# Designing a nanobody against a KTSC domain-containing protein

The target is a KTSC domain-containing protein from Paenibacillus.

Target sequence: MIKSTRYCNLITEGRNTMDHEDRAAIQKIFVKGKARHEIRFAWYKNKNGKYYFQARPLDLTESDLLSVFASALKNEVFSPEFIRDLKNML

Starting nanobody, numbered sequentially along the chain: QVQLVESGGGLVQAGDSLRLSCAASGRDDDVLLLGWFRQALGKEREFVAVIKVILNSTYYTDSVKGRFTISRDNAKNTVYLQMNSLKPEDTAVYYCARQDKPSGYDPDEPEGYDYWGQGTQVTVSS

A model of the two together, with the target as the first chain:
């Protein structure tokens, strides 16, 4: 567990440094009020070398996330190059 | 600043085994793919094997499945190709290759690799 707030526990995360100093993360959280894990897409602003969590992240179950990806693939949201690169990671 | 150096090639007889090594110098972080390709005289460079580093999975061209094994020693920053039951058709210069950045190419496409070794000759006589 990385951090606990009133709303959730942050279990683990993947982060990359964004160009121009902001940071994005995909996080596994445990939502206390729902008693379940969700996936959070979070964004942090860099202000003088310190990162500040930006409010209203997107949180969803893995099932809903797969449903969103399926629709995005069908509607060609992602470039063929992105899809190929993602597949190569798996 | 990354350099790849293959070793372990040589002349062997059909049915023999040989182990190739690919030692990397320079940085060893943010690696996506570690692969082996080969080029026979008068032919185009062809894919042999790859490690997809993030999930540590492997993929092989059909002609070497069950005979060749790709592996990695992270402590030594070295990739190996164990080649068993060698055939004359395996005769080629073997190259190791590394991808550090997403490229839009499949793992069996040479264009997707950022770094290449100079190659080591493997010759399999009848």
């Amino acid at each position: 567990m990385i951090k606990s707030t009133r709303y959730c526990n942050l279990i683990t995360e993947g982060r990359n440094t964004m160009d121009h100093e902001d940071r994005a993360a995909i996080q596994k959280i445990f939502v206390k009020g729902k008693a379940r894990h969700e996936i959070r897409f979070a964004w942090y602003k860099n202000k003088n070398g310190k990162y500040y969590f930006q409010a209203r992240p997107l949180d969803l179950t893995e099932s809903d996330l797969l449903s969103v990806f399926a629709s995005a693939l069908k509607n060609e949201v992602f470039s063929p190059e992105f899809i190929r690169d993602l597949k190569n990671m798996l | 600043q990354v350099q790849l150096v293959e070793s372990g090639g040589g002349l062997v007889q059909a049915g023999d085994s040989l182990r190739l090594s690919c030692a990397a110098s320079g940085r060893d972080d943010d690696v996506l793919l570690l692969g082996w390709f080969r080029q026979a005289l008068g032919k185009e460079r062809e894919f042999v094997a790859v490690i997809k580093v993030i999930l540590n999975s492997t993929y092989y061209t059909d002609s070497v499945k069950g005979r060749f094994t790709i592996s990695r020693d992270n402590a030594k920053n070295t990739v190996y190709l164990q080649m068993n039951s060698l055939k004359p058709e395996d005769t080629a210069v073997y190259y190791c290759a590394r991808q550090d950045k997403p490229s839009g190419y499949d793992p069996d496409e040479p264009e997707g690799y950022d770094y290449w070794g100079q190659g080591t000759q493997v010759t399999v006589s009848s």

Every structure here is a model, and whether a mutation strengthens, weakens or maintains binding is computed rather than measured.

## G104K and D106W

What happens when the nanobody's CDR3 loop takes on two large side chains, G104K and D106W?

Result: Predicted affinity decreases, and the mutant cannot be placed reliably. In the starting design, Gly104 hydrogen-bonds through its backbone to target Arg84 and Asp85, while Asp106 forms a salt bridge with Arg84. Crowding or the lost charge pair could be responsible. The starting sequence remains the working design.

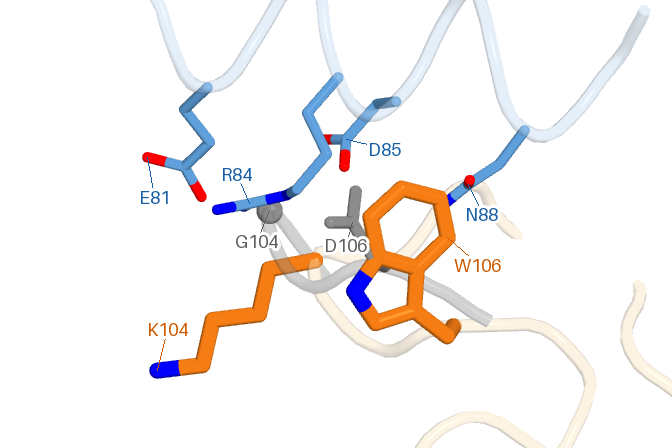
G104K and D106W near target Glu81, Arg84, Asp85 and Asn88, with old side chains gray, new ones orange and target residues blue. Each close-up shows one of several predicted models, with close polar atoms joined by dashes; the text goes by what most predictions agree on, which may be fewer bonds.

## Y105Q

How does Y105Q, trading a CDR3 aromatic ring for a flexible amide, affect binding?

Result: Predicted affinity increases. Gln105 makes the same backbone hydrogen bond to target Asn88 as Tyr105, so the contacts leave the gain unexplained. Y105Q joins the working design.

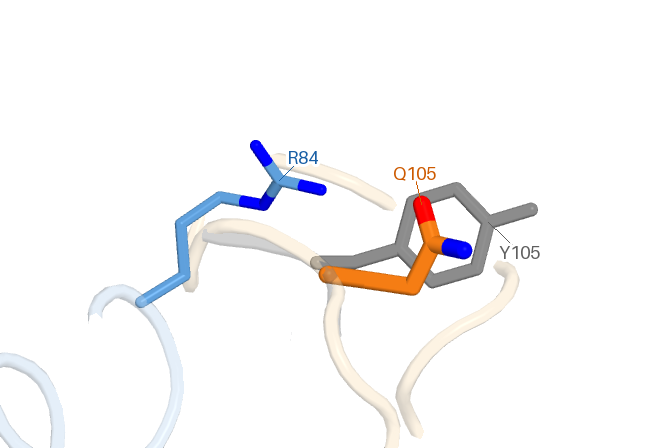
Y105Q beside target Arg84.

## S103A and P107Y

What follows from pairing S103A with P107Y in the same loop?

Result: The pair raises predicted affinity. Ala103 keeps serine's backbone hydrogen bond to target Asp85. Where Pro107 rested against target Asn88, Tyr107 bonds to it through the backbone, plausibly using the amide hydrogen that proline lacks.

Elsewhere, binder Leu33 settles against Asn88 and binder Lys52 bonds to the backbone of target Lys87, while binder Ser57 loses its bond to target Leu90. Neither mutation can be credited alone, and both are carried forward.

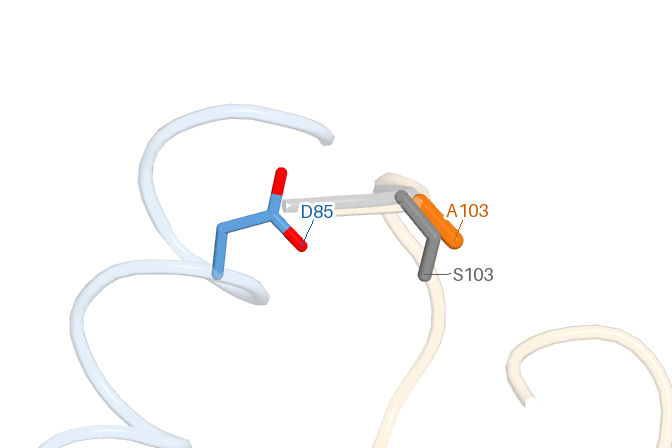
S103A beside target Asp85.

## P102H

What does P102H do to CDR3?

Result: Predicted affinity decreases sharply. Pro102 sits against target Asp85, which histidine only grazes. Binder Tyr107 also loses its backbone bond to target Asn88, despite new contacts from binder Leu32 to Met89 and Gln99 to Asn88. Proline's rigid ring may hold the loop in shape, and it stays.

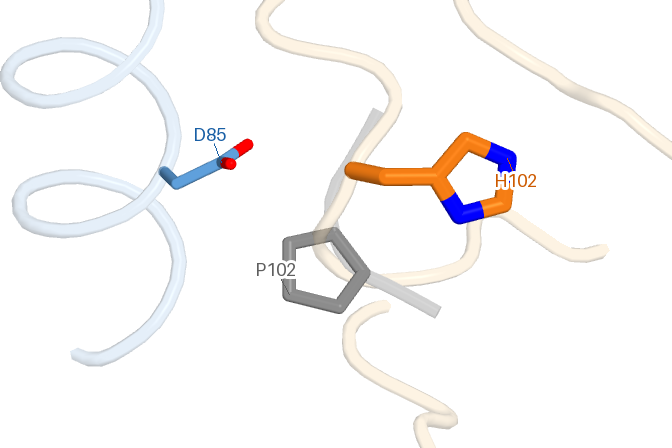
P102H beside target Asp85.

## A103Y and G104D

How do the neighbouring CDR3 mutations A103Y and G104D fare?

Result: A large decrease in predicted affinity follows, with no dependable binding geometry. Both original residues are small and bond to target Asp85 through their backbones. Larger side chains may obstruct that approach, and Asp104 would bring negative charge near target Glu81 and Asp85. Both mutations are dropped.

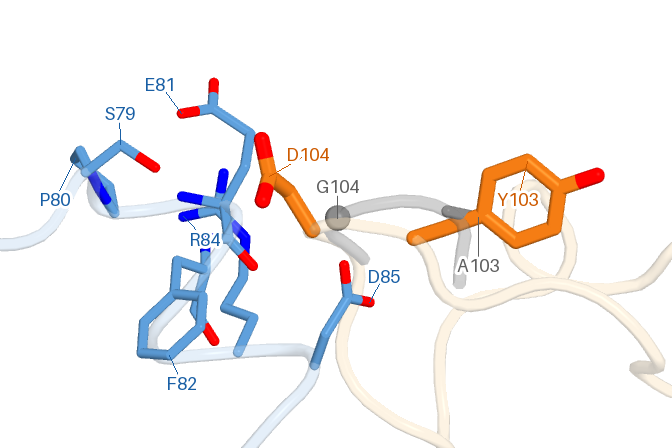
G104D and A103Y laid onto the earlier design's pose, near target Glu81, Arg84 and Asp85.

## K52T

Moving to CDR2, what is the effect of shortening a lysine with K52T?

Result: Predicted affinity goes down. Lys52 reaches the backbone of target Lys87 with a hydrogen bond and lies against Asn88. Threonine merely brushes Asn88, Met89 and Leu90, and is probably too short to do lysine's job. Binder Ser57 regains its bond to Leu90, but the working design keeps lysine.

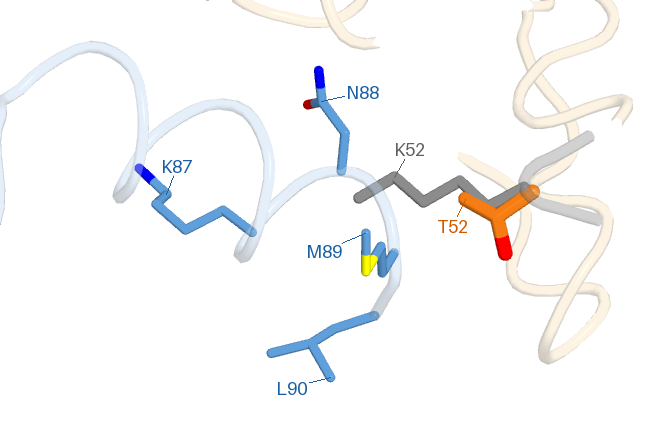
K52T near target Lys87, Asn88, Met89 and Leu90.

## L55Y and P102K

What comes of combining L55Y in CDR2 with P102K in CDR3?

Result: Predicted affinity drops steeply, and the mutant's placement is uncertain. The mutations alter two packing contacts, Leu55 with target Leu90 and Pro102 with target Asp85. Losing proline is a suspect given P102H, but tyrosine could contribute too. Neither is kept.

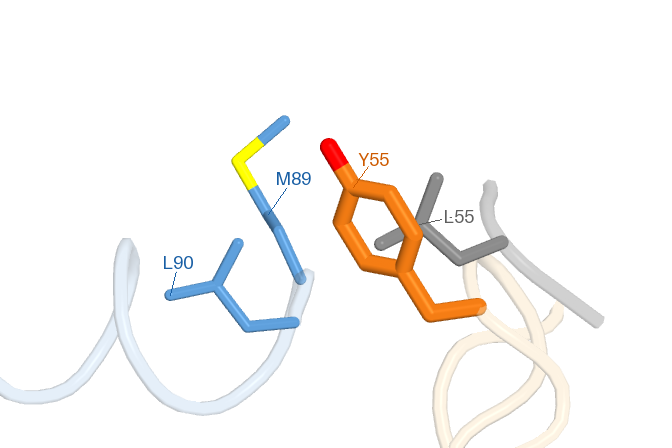
L55Y near target Met89 and Leu90.

## L55A and G104N

And if CDR2 gets a smaller side chain, L55A, while CDR3 gets a larger one, G104N?

Result: The decrease in predicted affinity is large, and no trustworthy complex emerges. Alanine would offer target Leu90 less hydrophobic surface than leucine does. Asparagine, though uncharged, may crowd the backbone bonds to target Arg84 and Asp85. The working design stands.

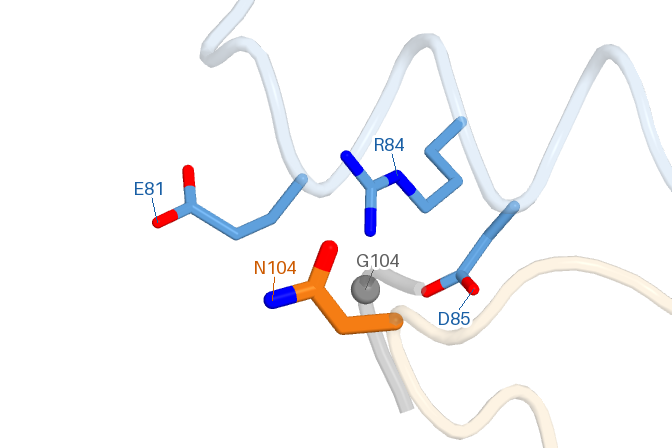
G104N near target Glu81, Arg84 and Asp85.

## I54K and G104R

How does the interface respond to two positive charges, I54K in CDR2 and G104R in CDR3?

Result: Predicted affinity falls a long way, again without a reliable pose. Lysine seems a poor substitute for Ile54 against the nonpolar target Met89. Arginine might in principle pair with target Glu81 or Asp85, but it needs far more room than glycine. Both are set aside.

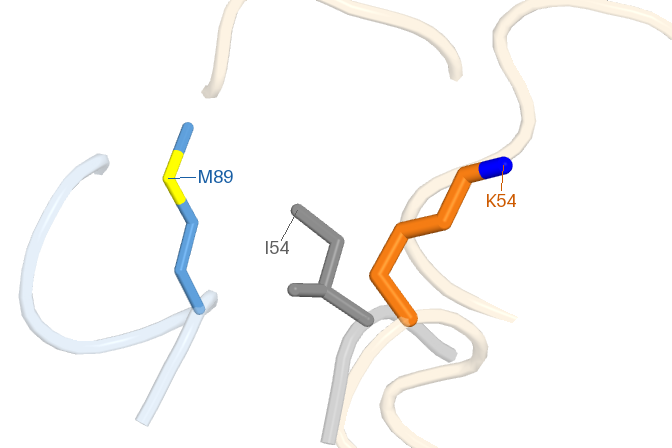
I54K laid onto the earlier design's pose, beside target Met89.

## I54F

What about I54F, which keeps this CDR2 position hydrophobic?

Result: Predicted affinity decreases. Phenylalanine contacts target Met89 just as isoleucine does, so no lost partner accounts for the change. The flat ring may fit less well than the branched chain. Ile54 stays.

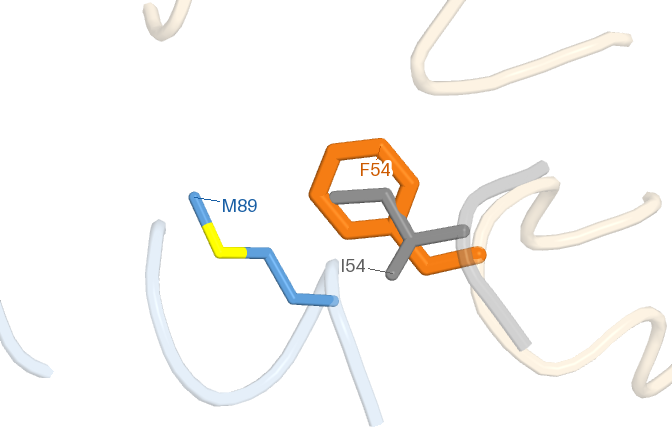
I54F beside target Met89.

## S57K and G104L

Where do S57K in CDR2 and G104L in CDR3 take the design?

Result: Predicted affinity decreases greatly, and the model cannot settle on a pose. Ser57 has only a glancing contact with target Leu90, whereas Gly104 bonds to Arg84 and Asp85. Basic, acidic, neutral polar and hydrophobic replacements of glycine have now all accompanied losses. That suggests a need for its small size or backbone freedom, although each came with a second mutation. The pair is discarded.

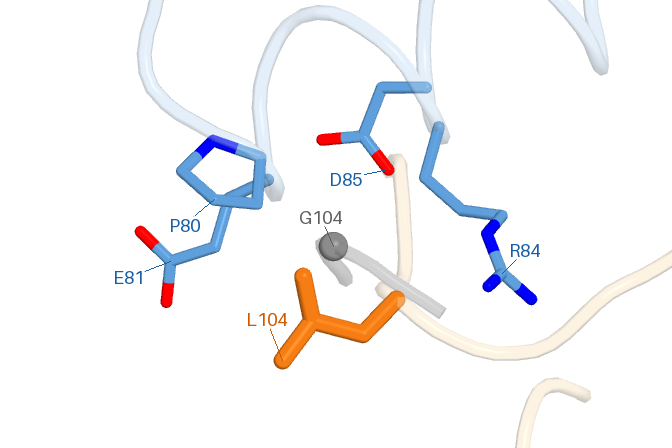
G104L near target Pro80, Glu81, Arg84 and Asp85.

## L55I

What happens with L55I, which swaps a CDR2 leucine for its isomer?

Result: The swap lowers predicted affinity. Both side chains lie against target Leu90, so the contacts do not distinguish them. Branching closer to the backbone may alter the fit or the loop's shape. Leu55 is retained.

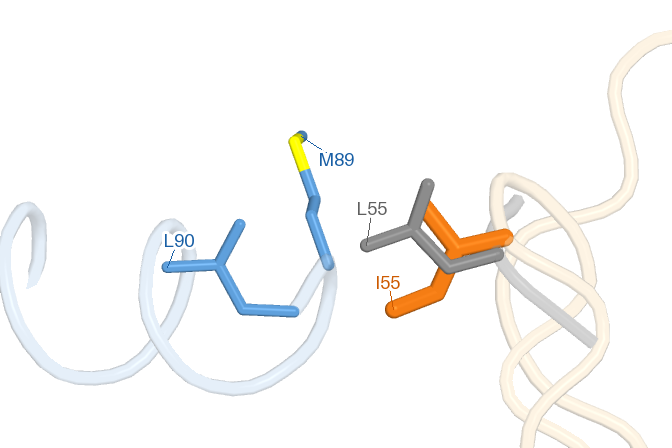
L55I near target Met89 and Leu90.

## D106Y

What does replacing a CDR3 acid with an aromatic residue, D106Y, bring?

Result: Predicted affinity is essentially unchanged. In the working design, Asp106 rests on target Arg84 without its initial salt bridge. Tyrosine touches both Arg84 and Lys87, so the negative charge appears dispensable, yet wider contact brings no clear gain. Aspartate stays.

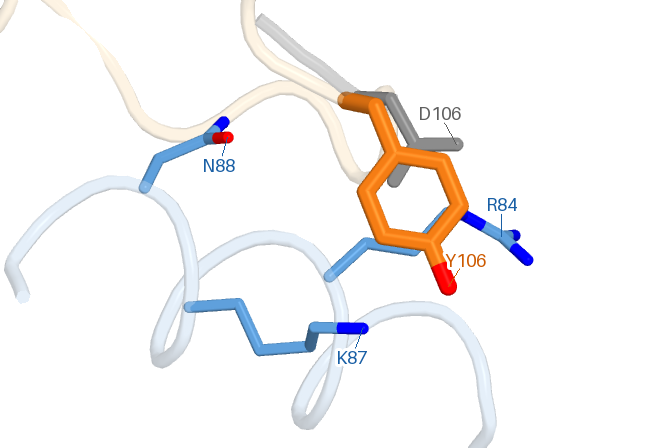
D106Y near target Arg84, Lys87 and Asn88.

## Q105I and D106L

How do two adjacent aliphatic residues, Q105I and D106L, perform in CDR3?

Result: Predicted affinity rises. Ile105 preserves the backbone bond to target Asn88. Leu106 extends aspartate's contact with target Arg84 to Lys87, perhaps lying along their nonpolar stems. Tyr106 reached the same partners without a gain, so either leucine's fit or Ile105 could matter. Both enter the working design.

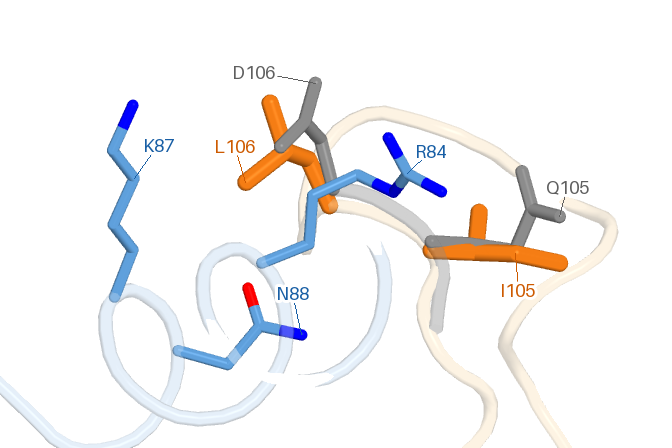
Q105I and D106L near target Arg84, Lys87 and Asn88.

## L55K and Y107Q

What is the effect of L55K in CDR2 together with Y107Q in CDR3?

Result: Predicted affinity decreases markedly. Gln107 retains tyrosine's backbone bond to target Asn88, but Lys55 only skims Met89 and Leu90, where leucine sat against Leu90. Binder Lys52 stops packing against Asn88 and Leu90, and binder Tyr59 loses its bond to the Leu90 backbone. This suggests that CDR2 loosens, though either mutation could contribute. Neither is adopted.

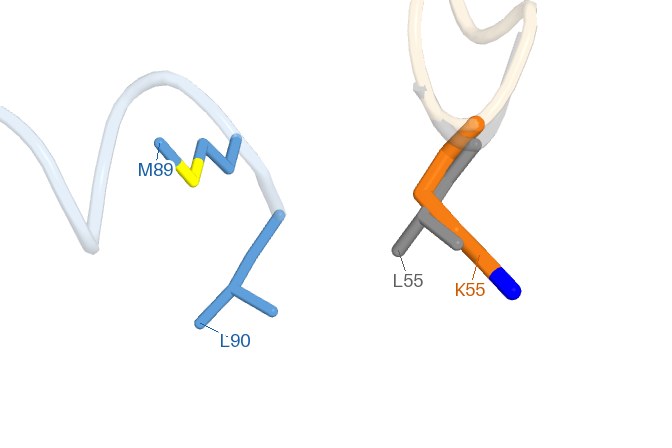
L55K near target Met89 and Leu90.

## P102K and Y107S

How does CDR3 respond to P102K with Y107S?

Result: There is a steep decrease in predicted affinity. Unlike proline against target Asp85, Lys102 finds no lasting partner. Ser107 touches and hydrogen-bonds to target Asn88, but the backbone bond made by tyrosine is gone.

Binder Ile105 gains contact with Asp85, and Ser57 bonds to Leu90. Meanwhile, binder Leu33 leaves Asn88, Lys52 loses its bond to Lys87, and Ala103 loses its bond to Asp85. The rearrangement fits a shaping role for proline, without isolating it. Both mutations are dropped.

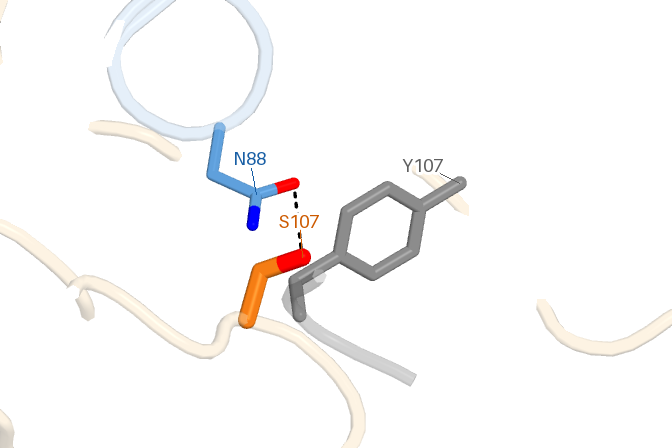
Y107S beside target Asn88.

## The final design

The best design carries S103A, Y105I (by way of glutamine), D106L and P107Y. Its predicted affinity is far higher than that of the starting nanobody, and its modelled interface is moderately confident.

Final sequence: QVQLVESGGGLVQAGDSLRLSCAASGRDDDVLLLGWFRQALGKEREFVAVIKVILNSTYYTDSVKGRFTISRDNAKNTVYLQMNSLKPEDTAVYYCARQDKPAGILYDEPEGYDYWGQGTQVTVSS

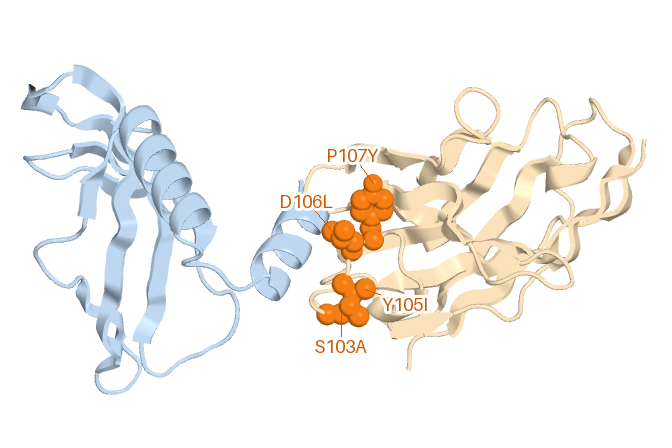
The whole final complex, with the target pale blue, the binder pale orange and side chains that differ from the start as orange spheres.

## What this target wants from a binder

The predictions favor a CDR3 that uses its backbone to bind the target's helix. Ala103 bonds to target Asp85, Gly104 to Arg84 and Asp85, and Ile105 and Tyr107 to Asn88. They favor proline at 102, a small residue at 103, glycine at 104, and the aliphatic pair Ile105 and Leu106, with leucine against target Arg84 and Lys87. Tyrosine is the preferred residue at 107, though it was never tested alone.

Around the end of that helix, they favor Ile54 against target Met89 and Leu55 against Leu90, where shape appears to matter as well as hydrophobicity. The long Lys52 reaches the target's Lys87 backbone, Tyr59 bonds to the Leu90 backbone, and Leu33 of CDR1 rests on Asn88.

The models argue against replacing Pro102, shortening Lys52 or reshaping positions 54 and 55. Paired mutations also caution against any side chain at 104 and against charge at 54 or 55. Although the target site is rich in charged residues, the predictions favor close fit and backbone hydrogen bonds over added charges.